# Nanobody design against the tryptophan synthase alpha chain

The target was the alpha chain of tryptophan synthase, the subunit that releases indole during tryptophan biosynthesis. The site comprised a largely hydrophobic pocket of strand residues and the loops and helices around it.

Target sequence: MARISVAFEHRKAFIAFITGGDPDIETTEALIPQMAAAGADIIAIGIPFSDPIAEGIVIQQADERALRAGTTTDKLLDMVKRVRKKVTIPLVFMTYINPVFTYGTKHFFEKCAECGIDGVVIPDVPFEEREEVNGACVAAGIELITMIAPTSRERIDMISRYANGFLYCMSPLGVPEVRSKTIADLKEMINHIKEVSNIPCAISFGITTPEQAQEIATVSDGTIVGSAIVQLIAQNGKNCIEPVCQYVRKMKEAVASA

Starting nanobody sequence: EVQLVESGGGLVQAGGSLRLFCAASGFTVSDYPMAWLRQAPGKRREWVALIWPSGDTFYADSVKDRFTISRDNAKNTVSLQMNSLKPEDTAIYFCARDEDMFRLLWGQGTQVTVSS

The two are predicted to dock like this:
Amino acid sequence: MARISVAFEHRKAFIAFITGGDPDIETTEALIPQMAAAGADIIAIGIPFSDPIAEGIVIQQADERALRAGTTTDKLLDMVKRVRKKVTIPLVFMTYINPVFTYGTKHFFEKCAECGIDGVVIPDVPFEEREEVNGACVAAGIELITMIAPTSRERIDMISRYANGFLYCMSPLGVPEVRSKTIADLKEMINHIKEVSNIPCAISFGITTPEQAQEIATVSDGTIVGSAIVQLIAQNGKNCIEPVCQYVRKMKEAVASA
Amino acid sequence: EVQLVESGGGLVQAGGSLRLFCAASGFTVSDYPMAWLRQAPGKRREWVALIWPSGDTFYADSVKDRFTISRDNAKNTVSLQMNSLKPEDTAIYFCARDEDMFRLLWGQGTQVTVSS
């Protein structure tokens, strides 16, 4: 198993997302070690993009702040290299495919490996279209994290057999959601996954409170939180470290008690 | 089922005001970031206003100080007060629930047309 799956051994994982360079590189660099010390088991770092395919407004605002502050992919890679000297937990980039193409796909993943990135999530590259990107990831020793929502049993089986690191589980795209029904659908999907694979499954589903995180952790191997942390950074700017770390501590405590 | 139904659109003269409403069912609006987006003909959909569960609000630069997002938790609605309207504000306006990171749930939209 790759380094990423170790984060799930003997524990329910808390996975935290931040936008790299929001509010600036210096703050992100200081924040990551503090989040790890506060209990984050994996940190996902968004690469900001000026023309996102992403539909999430909170993340679009964070990208705008980071880009306005001068964030580039090279600056984020350099920052990760420095942070990796202080942090041992898995670090994952979250990026759309166009910044990867612009950087040079093979070169990007080689730089990721050199700087100490363990994996990548690329939301606009579906599992079925992963071949070229996955080849470059494998060649560099970078795990391509697969996103999955409830779908046919056959597709679940296919994805589960070939996925690496962990499965990023989310609600179905565009489906109206009643919270309890969505959790039940996700639980059912995870049960099917576990029939064919030992891959850890972490759920991302509108989580803001410790109670919600605990609920999700009871049906999964971990919990993914992004927008709530990004909101704290937006509210506090360069003073975000303590508020974010207090939040991470509370969330990790809730996830661990599941 | 979860639904977002926008209303209150229409034709208004430049300098005028209009209030949009978004009726939400199947979930509690105060539990999610809620937003208004708009799409003008031939342009990309752009966000306009956002209200977080905390009640904090954010606005695109193009509408700041003219538009106000609010919510009514008792009616489970989100609204957008639009003042000092300009022809450039002509668009289909969508209410949306911001999912964590990558996803929006939105309605079918309501047309706002601002004549000069």
């Amino acid at each position: 198993m790759a380094r990423i799956s170790v984060a799930f051994e003997h524990r329910k994982a808390f996975i935290a997302f931040i936008t790299g360079g929001d509010p600036d590189i210096e703050t992100t660099e200081a924040l990551i070690p503090q989040m790890a010390a506060a209990g984050a088991d994996i940190i996902a770092i968004g690469i900001p993009f000026s023309d996102p395919i992403a539909e999430g407004i909170v993340i679009q605002q964070a990208d705008e702040r980071a880009l306005r502050a001068g964030t580039t992919t090279d600056k984020l890679l350099d920052m990760v290299k420095r942070v990796r000297k202080k942090v041992t937990i898995p670090l994952v980039f979250m990026t759309y495919i166009n910044p990867v193409f612009t950087y040079g796909t093979k070169h990007f993943f080689e730089k990721c490996a050199e700087c100490g990135i363990d994996g990548v999530v690329i939301p606009d590259v579906p599992f079925e279209e992963r071949e070229e990107v996955n080849g470059a990831c494998v060649a560099a020793g970078i795990e391509l994290i697969t996103m999955i929502a409830p779908t046919s049993r056959e597709r679940i089986d296919m994805i589960s057999r070939y996925a690496n690191g962990f499965l990023y589980c989310m609600s179905p795209l565009g489906v109206p959601e009643v919270r309890s029904k969505t959790i039940a659908d996700l639980k059912e999907m995870i049960n099917h996954i576990k029939e064919v694979s030992n891959i850890p499954c972490a759920i991302s589903f509108g989580i803001t409170t410790p109670e919600q995180a605990q609920e999700i952790a009871t049906v999964s191997d971990g919990t993914i939180v992004g927008s709530a942390i990004v909101q704290l950074i937006a509210q506090n700017g360069k003073n975000c470290i303590e508020p974010v770390c207090q939040y991470v501590r509370k969330m990790k405590e809730a996830v661990a008690s599941a | 089922e979860v639904q977002l139904v926008e209303s209150g659109g229409g034709l208004v003269q430049a300098g005028g005001s209009l209030r949009l409403f978004c009726a939400a069912s199947g979930f509690t609006v105060s539990d999610y970031p809620m937003a208004w987006l708009r799409q003008a003909p031939g342009k990309r959909r752009e966000w306009v206003a956002l209200i977080w569960p905390s009640g904090d609000t954010f606005y695109a630069d193009s509408v700041k100080d003219r538009f106000t997002i609010s919510r009514d938790n008792a009616k489970n609605t989100v609204s957008l007060q639009m003042n000092s309207l300009k022809p450039e504000d002509t668009a289909i306006y969508f209410c949306a629930r911001d999912e964590d990171m990558f996803r929006l749930l939105w309605g079918q939209g309501t047309q706002v047309t601002v004549s000069s």

Every structure and binding outcome described here came from computation, not experiment. Residues were numbered sequentially along each chain, without an antibody numbering scheme.

In the starting model, the binder's third complementarity-determining region (CDR3) placed Met101 and Phe102 among target Phe17, Met94, Met147 and Tyr168. CDR2 lay against the target helix bearing Gln231 and Gln235, while framework residues covered target Ile57. Each trial was made from, and compared with, the best design so far, termed the working design.

1. Binder tyrosine 32 was changed to alanine and aspartate 100 to leucine. Tyr32, in CDR1, had grazed target Phe205, while Asp100, in CDR3, had hydrogen-bonded to target Ser204 and Ser227. For this variant, the predicted strength of binding shrank sharply, and the edits were dropped. No reliable pose emerged. Leucine's side chain cannot hydrogen-bond to serines, a plausible cost, although the lost tyrosine may also have mattered.

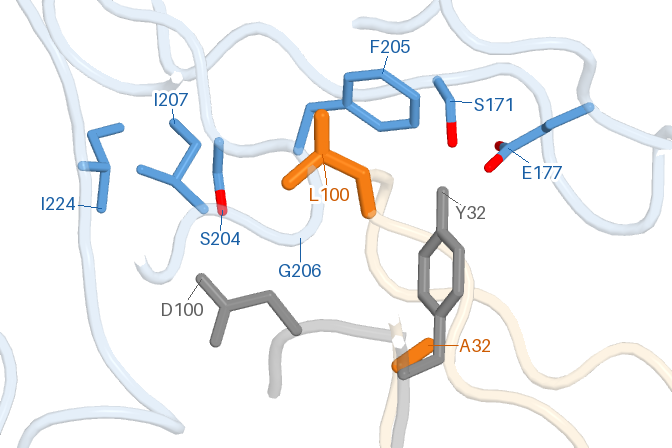
Aspartate 100 to leucine and tyrosine 32 to alanine, overlaid on the earlier pose near target Ser204 and Phe205, with old side chains gray, new ones orange and target residues blue. In every panel, a dashed line is a polar contact in that particular model; only those that persist from model to model count as bonds in the text.

2. Binder aspartates 31 and 56 were each changed to serine. Asp31, in CDR1, had lacked a steady contact, and Asp56, in CDR2, had only brushed target Gln235. With both serines in place, the binder was predicted to outbind the working design by a wide margin, and replaced it. The pose shifted, Ser31 and the neighboring backbone hydrogen-bonded to target Glu177, and Ser56 bonded to target Gln235. Removing negative charge near a glutamate may have let CDR1 approach, but neither edit was tested alone.

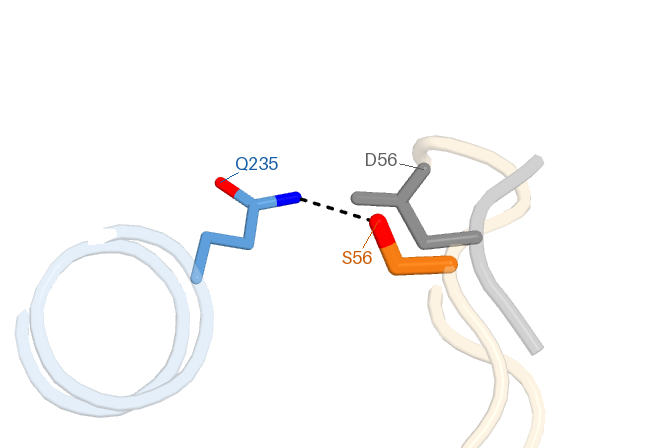
Aspartate 56 to serine, beside target Gln235.

3. Binder leucine 50, a CDR2 residue resting on target Ile57, was changed to asparagine. The computed effect on binding was strongly unfavorable, and leucine was kept. Asn50 only skimmed target Val58 and Gln231, and binder Trp47 lost its hold on target Glu64. A polar amide probably made a poor cover for the hydrophobic isoleucine.

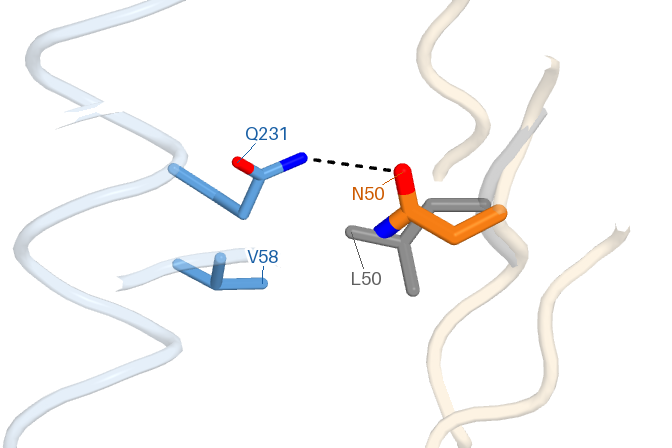
Leucine 50 to asparagine near target Val58 and Gln231, with the old binder overlaid on the new pose.

4. Binder threonine 28, in CDR1, was changed to arginine. Its backbone had hydrogen-bonded to target Glu177. Introduced into the binder, arginine compromised the predicted affinity and was discarded. The backbone bond survived, while a salt bridge between binder Asp61 and target Arg68 disappeared, as did some packing by binder Met101. The local contacts did not explain the decline.

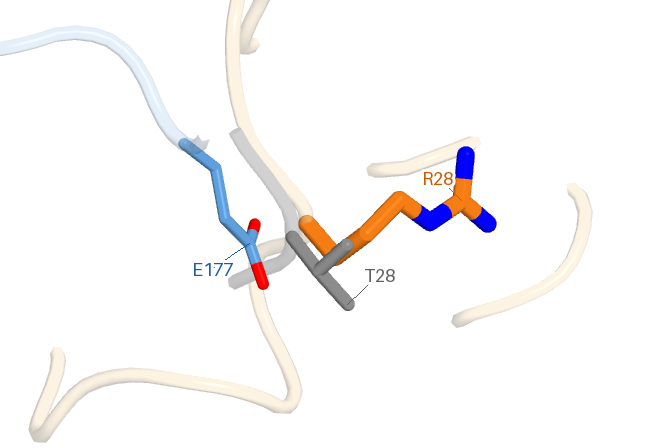
Threonine 28 to arginine, beside target Glu177.

5. Binder serine 31 was changed to asparagine and phenylalanine 102 to tyrosine. Ser31 had bonded to target Glu177; Phe102 had nestled among target Ile59, Met94, Pro123 and Met147, with a backbone bond to target Gly56. For this variant, modelled binding strength fell steeply, and neither edit was kept. Asn31 scarcely reached Glu177, and Tyr102 retained only Met94. A hydroxyl may have been costly in the hydrophobic pocket, though the weakened CDR1 contact could also have contributed.

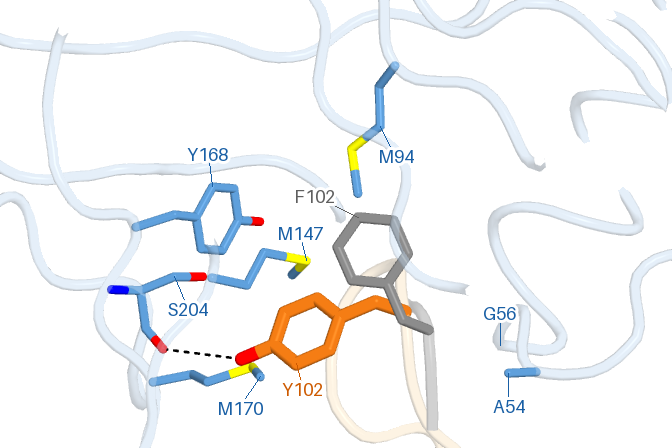
Phenylalanine 102 to tyrosine, among target Met94, Met147 and Tyr168.

6. Binder arginine 103, in CDR3, was changed to isoleucine. It had hydrogen-bonded to the backbone of target Ser171 and leaned on target Leu173. With isoleucine in place, the binder was expected to fall far short of the working design, so arginine stayed. Ile103 met target Met170 in a shifted pose, and the CDR1 backbone bonds to target Glu177 were lost. Arginine's reach and hydrogen bonding probably helped hold the binder against this loop.

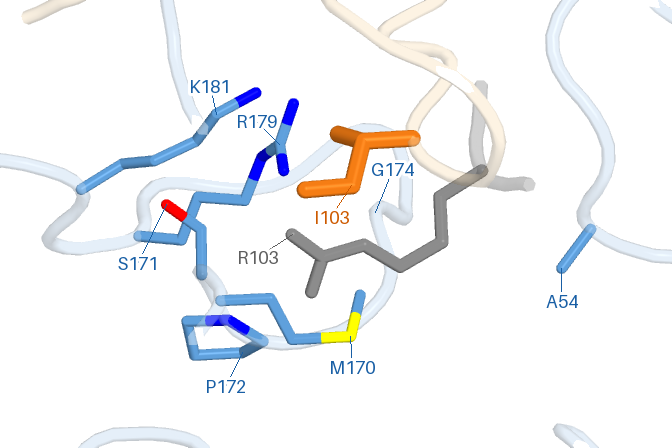
Arginine 103 to isoleucine, near target Met170, Ser171 and Pro172.

7. Binder serine 56 was changed to asparagine and aspartate 98 to methionine. Ser56 had bonded to target Gln235, and Asp98, in CDR3, to the backbone of target Ile57 and Val58. The predicted effect on binding was highly unfavorable, and the pair was rejected. The variant could not be placed with confidence. A carboxylate suits exposed backbone NH groups as methionine cannot, a likely explanation that the paired edit left unproven.

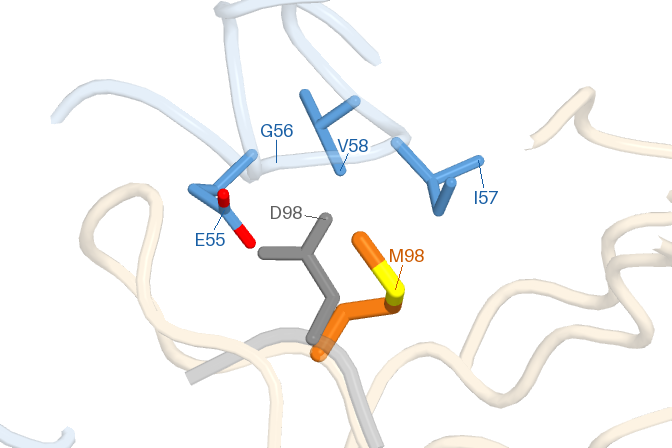
Aspartate 98 to methionine, overlaid on the earlier pose beside target Gly56, Ile57 and Val58.

8. Binder tryptophan 52, in CDR2, was changed to leucine. Its ring had lain against target Val58, Ser227, Val230 and Gln231. Once introduced, leucine gave an improved predicted affinity and entered the working design. Leu52 touched target Gln231 and Gln235, while CDR3 gained hydrogen bonds to the backbone of target Gly56 and Ser227 and packing against target Tyr168. The smaller side chain may have let CDR3 settle more closely.

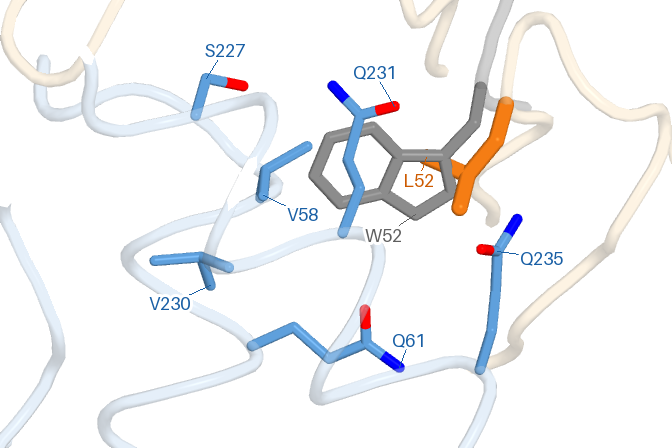
Tryptophan 52 to leucine, near target Val58, Gln231 and Gln235.

9. Binder serine 56 was changed to proline and aspartate 98 to valine. Ser56 had by then only grazed target Gln235, whereas Asp98 still gripped the backbone of target Ile57 and Val58. For this variant, the computed strength of binding shrank greatly, and both edits were abandoned. No dependable pose was found. Loss of the carboxylate was again a likely cause, although proline could also have distorted CDR2.

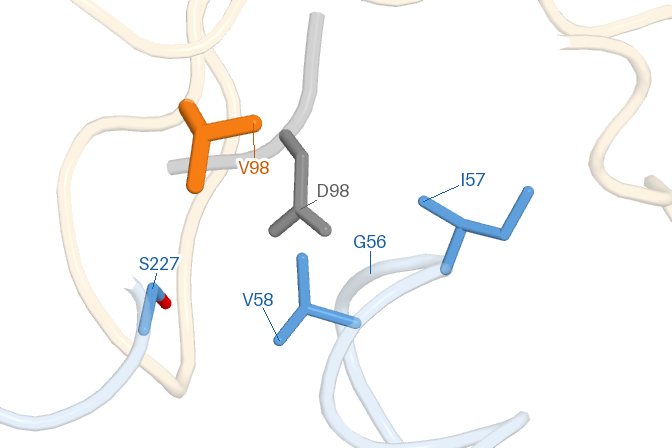
Aspartate 98 to valine, near target Gly56, Ile57 and Val58.

10. Binder alanine 35, a CDR1 residue touching target Ile57, was changed to aspartate. With aspartate in place, the binder was predicted to underperform the working design severely, and alanine was retained. The pose was too uncertain to assign contacts. Burying a larger, charged group against isoleucine was presumably costly.

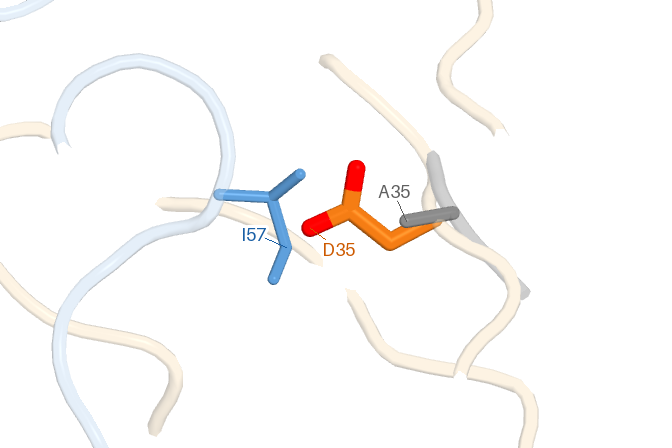
Alanine 35 to aspartate, overlaid on the earlier pose beside target Ile57.

11. Binder proline 53 was changed to asparagine and phenylalanine 102 to tryptophan. Pro53, in CDR2, had brushed target Gln231, and Phe102 had contacted target Met94, Pro123, Met147 and Tyr168. The modelled effect on binding was essentially null, so the working design stood. Asn53 hydrogen-bonded to Gln231, while Trp102 bonded to Tyr168 and extended its packing to target Phe17 and Tyr96. The pocket apparently had room for a larger ring, but the added contacts brought no net gain.

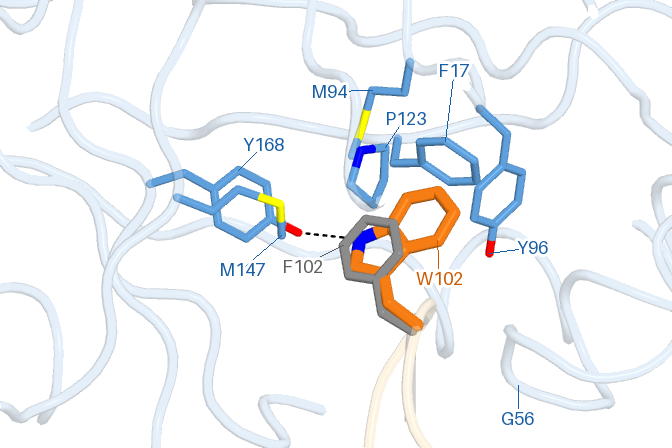
Phenylalanine 102 to tryptophan, among target Phe17, Met94, Tyr96 and Tyr168.

12. Binder aspartate 98 was changed to serine and arginine 103 to lysine. Both had bonded to the target backbone, Asp98 at Ile57 and Val58, and Arg103 at Ser171. Introduced together, the edits badly compromised the expected affinity and were dropped. Ser98 held only Ile57, and Lys103 exchanged the Ser171 bond for a salt bridge to target Glu177. The new charge pair seemingly could not offset the lost backbone bonds, though each edit's share was unresolved.

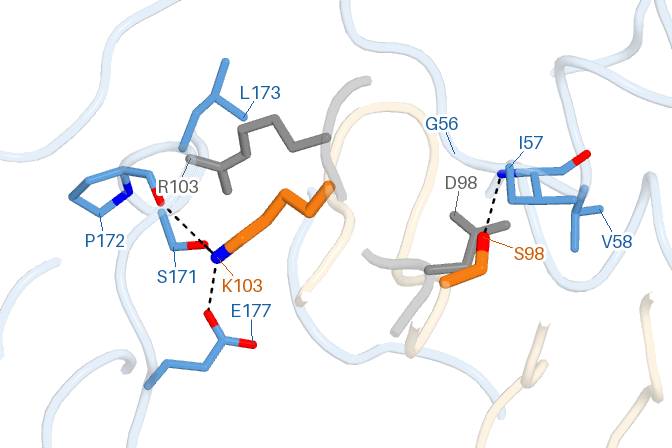
Aspartate 98 to serine and arginine 103 to lysine, with target Ile57, Val58, Ser171 and Glu177.

13. Binder serine 56 was changed to lysine and leucine 104 to tyrosine. Ser56 had lightly touched target Gln235, and Leu104, in CDR3, had rested on target Gly56 and Ile57. For this variant, the predicted strength of binding grew, and both edits were carried forward. Lys56 lay along Gln235 and hydrogen-bonded to the backbone of target Ala234 and Gln235, while Tyr104 stayed against Ile57. Lysine's long, positive side chain probably suited these helix carbonyls, but neither edit could be credited alone.

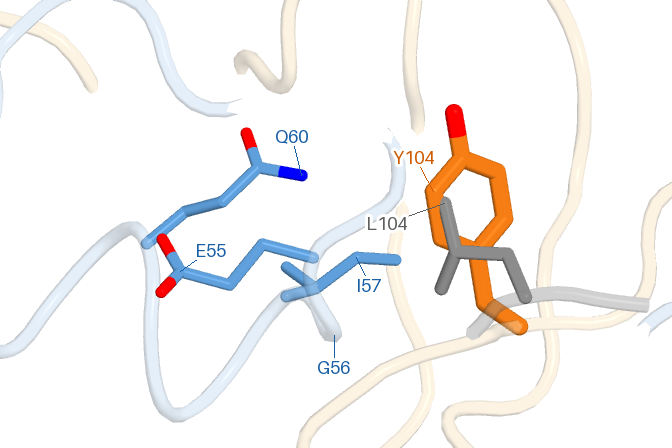
Leucine 104 to tyrosine, near target Glu55, Gly56, Ile57 and Gln60.

14. Binder phenylalanine 102 was changed to leucine and arginine 103 to lysine. Phe102 had sat among target Met94, Pro123, Met147, Tyr168 and Met170, and Arg103 had bonded to target Ser171 and the Pro172 backbone. With these edits in place, the binder was predicted to underperform the working design, which was retained. Leu102 lost Tyr168, and Lys103 lost Ser171 while gaining bonds to target Val175 and Glu177. Either the missing ring or the missing guanidinium group could have been responsible.

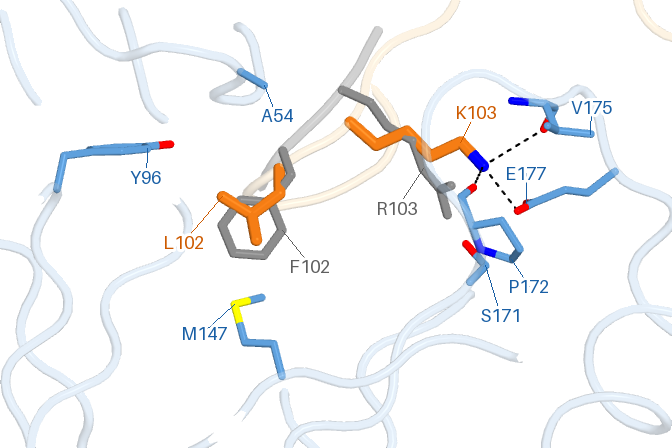
Phenylalanine 102 to leucine and arginine 103 to lysine, with target Met147, Ser171, Pro172 and Glu177.

The best design overall came from trial 13 and carried Ser31, Leu52, Lys56 and Tyr104. Its interface was modelled with confidence, and its predicted binding far exceeded that of the starting nanobody.

Final sequence: EVQLVESGGGLVQAGGSLRLFCAASGFTVSSYPMAWLRQAPGKRREWVALILPSGKTFYADSVKDRFTISRDNAKNTVSLQMNSLKPEDTAIYFCARDEDMFRYLWGQGTQVTVSS

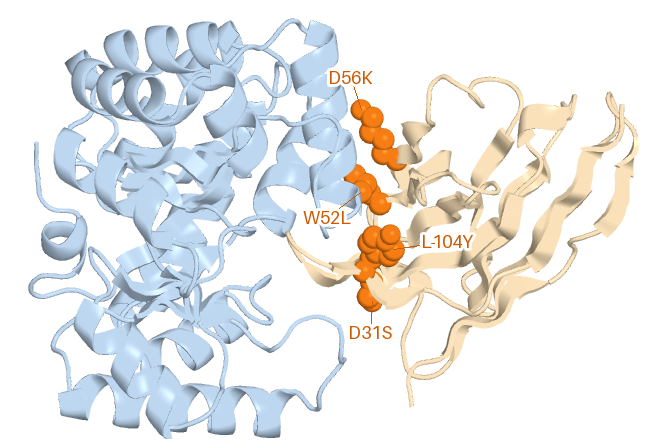
The final complex, with the target pale blue, the binder pale orange and side chains that differ from the start shown as orange spheres.

The predictions favored a binder anchored through CDR3: aspartate at 98 for the backbone of target Ile57 and Val58, Met101 and an aromatic residue at 102 in the pocket, and arginine at 103 against the target's Ser171 loop. Phenylalanine served at 102, and tryptophan appeared tolerable. Target Ile57 was best enclosed by nonpolar surfaces from binder Ala35, Leu37, Trp47, Leu50 and Tyr104. At the binder's periphery, the models preferred leucine to tryptophan at 52, with serine at 31 and lysine at 56, the latter reaching the backbone of target Ala234 and Gln235.

The clearest changes to avoid, by these predictions, were polar or charged groups against target Ile57, isoleucine at binder position 103 and, less severely, arginine at 28. Paired edits also cautioned against replacing binder Asp98 or Asp100, against tyrosine or leucine at 102, and against lysine at 103.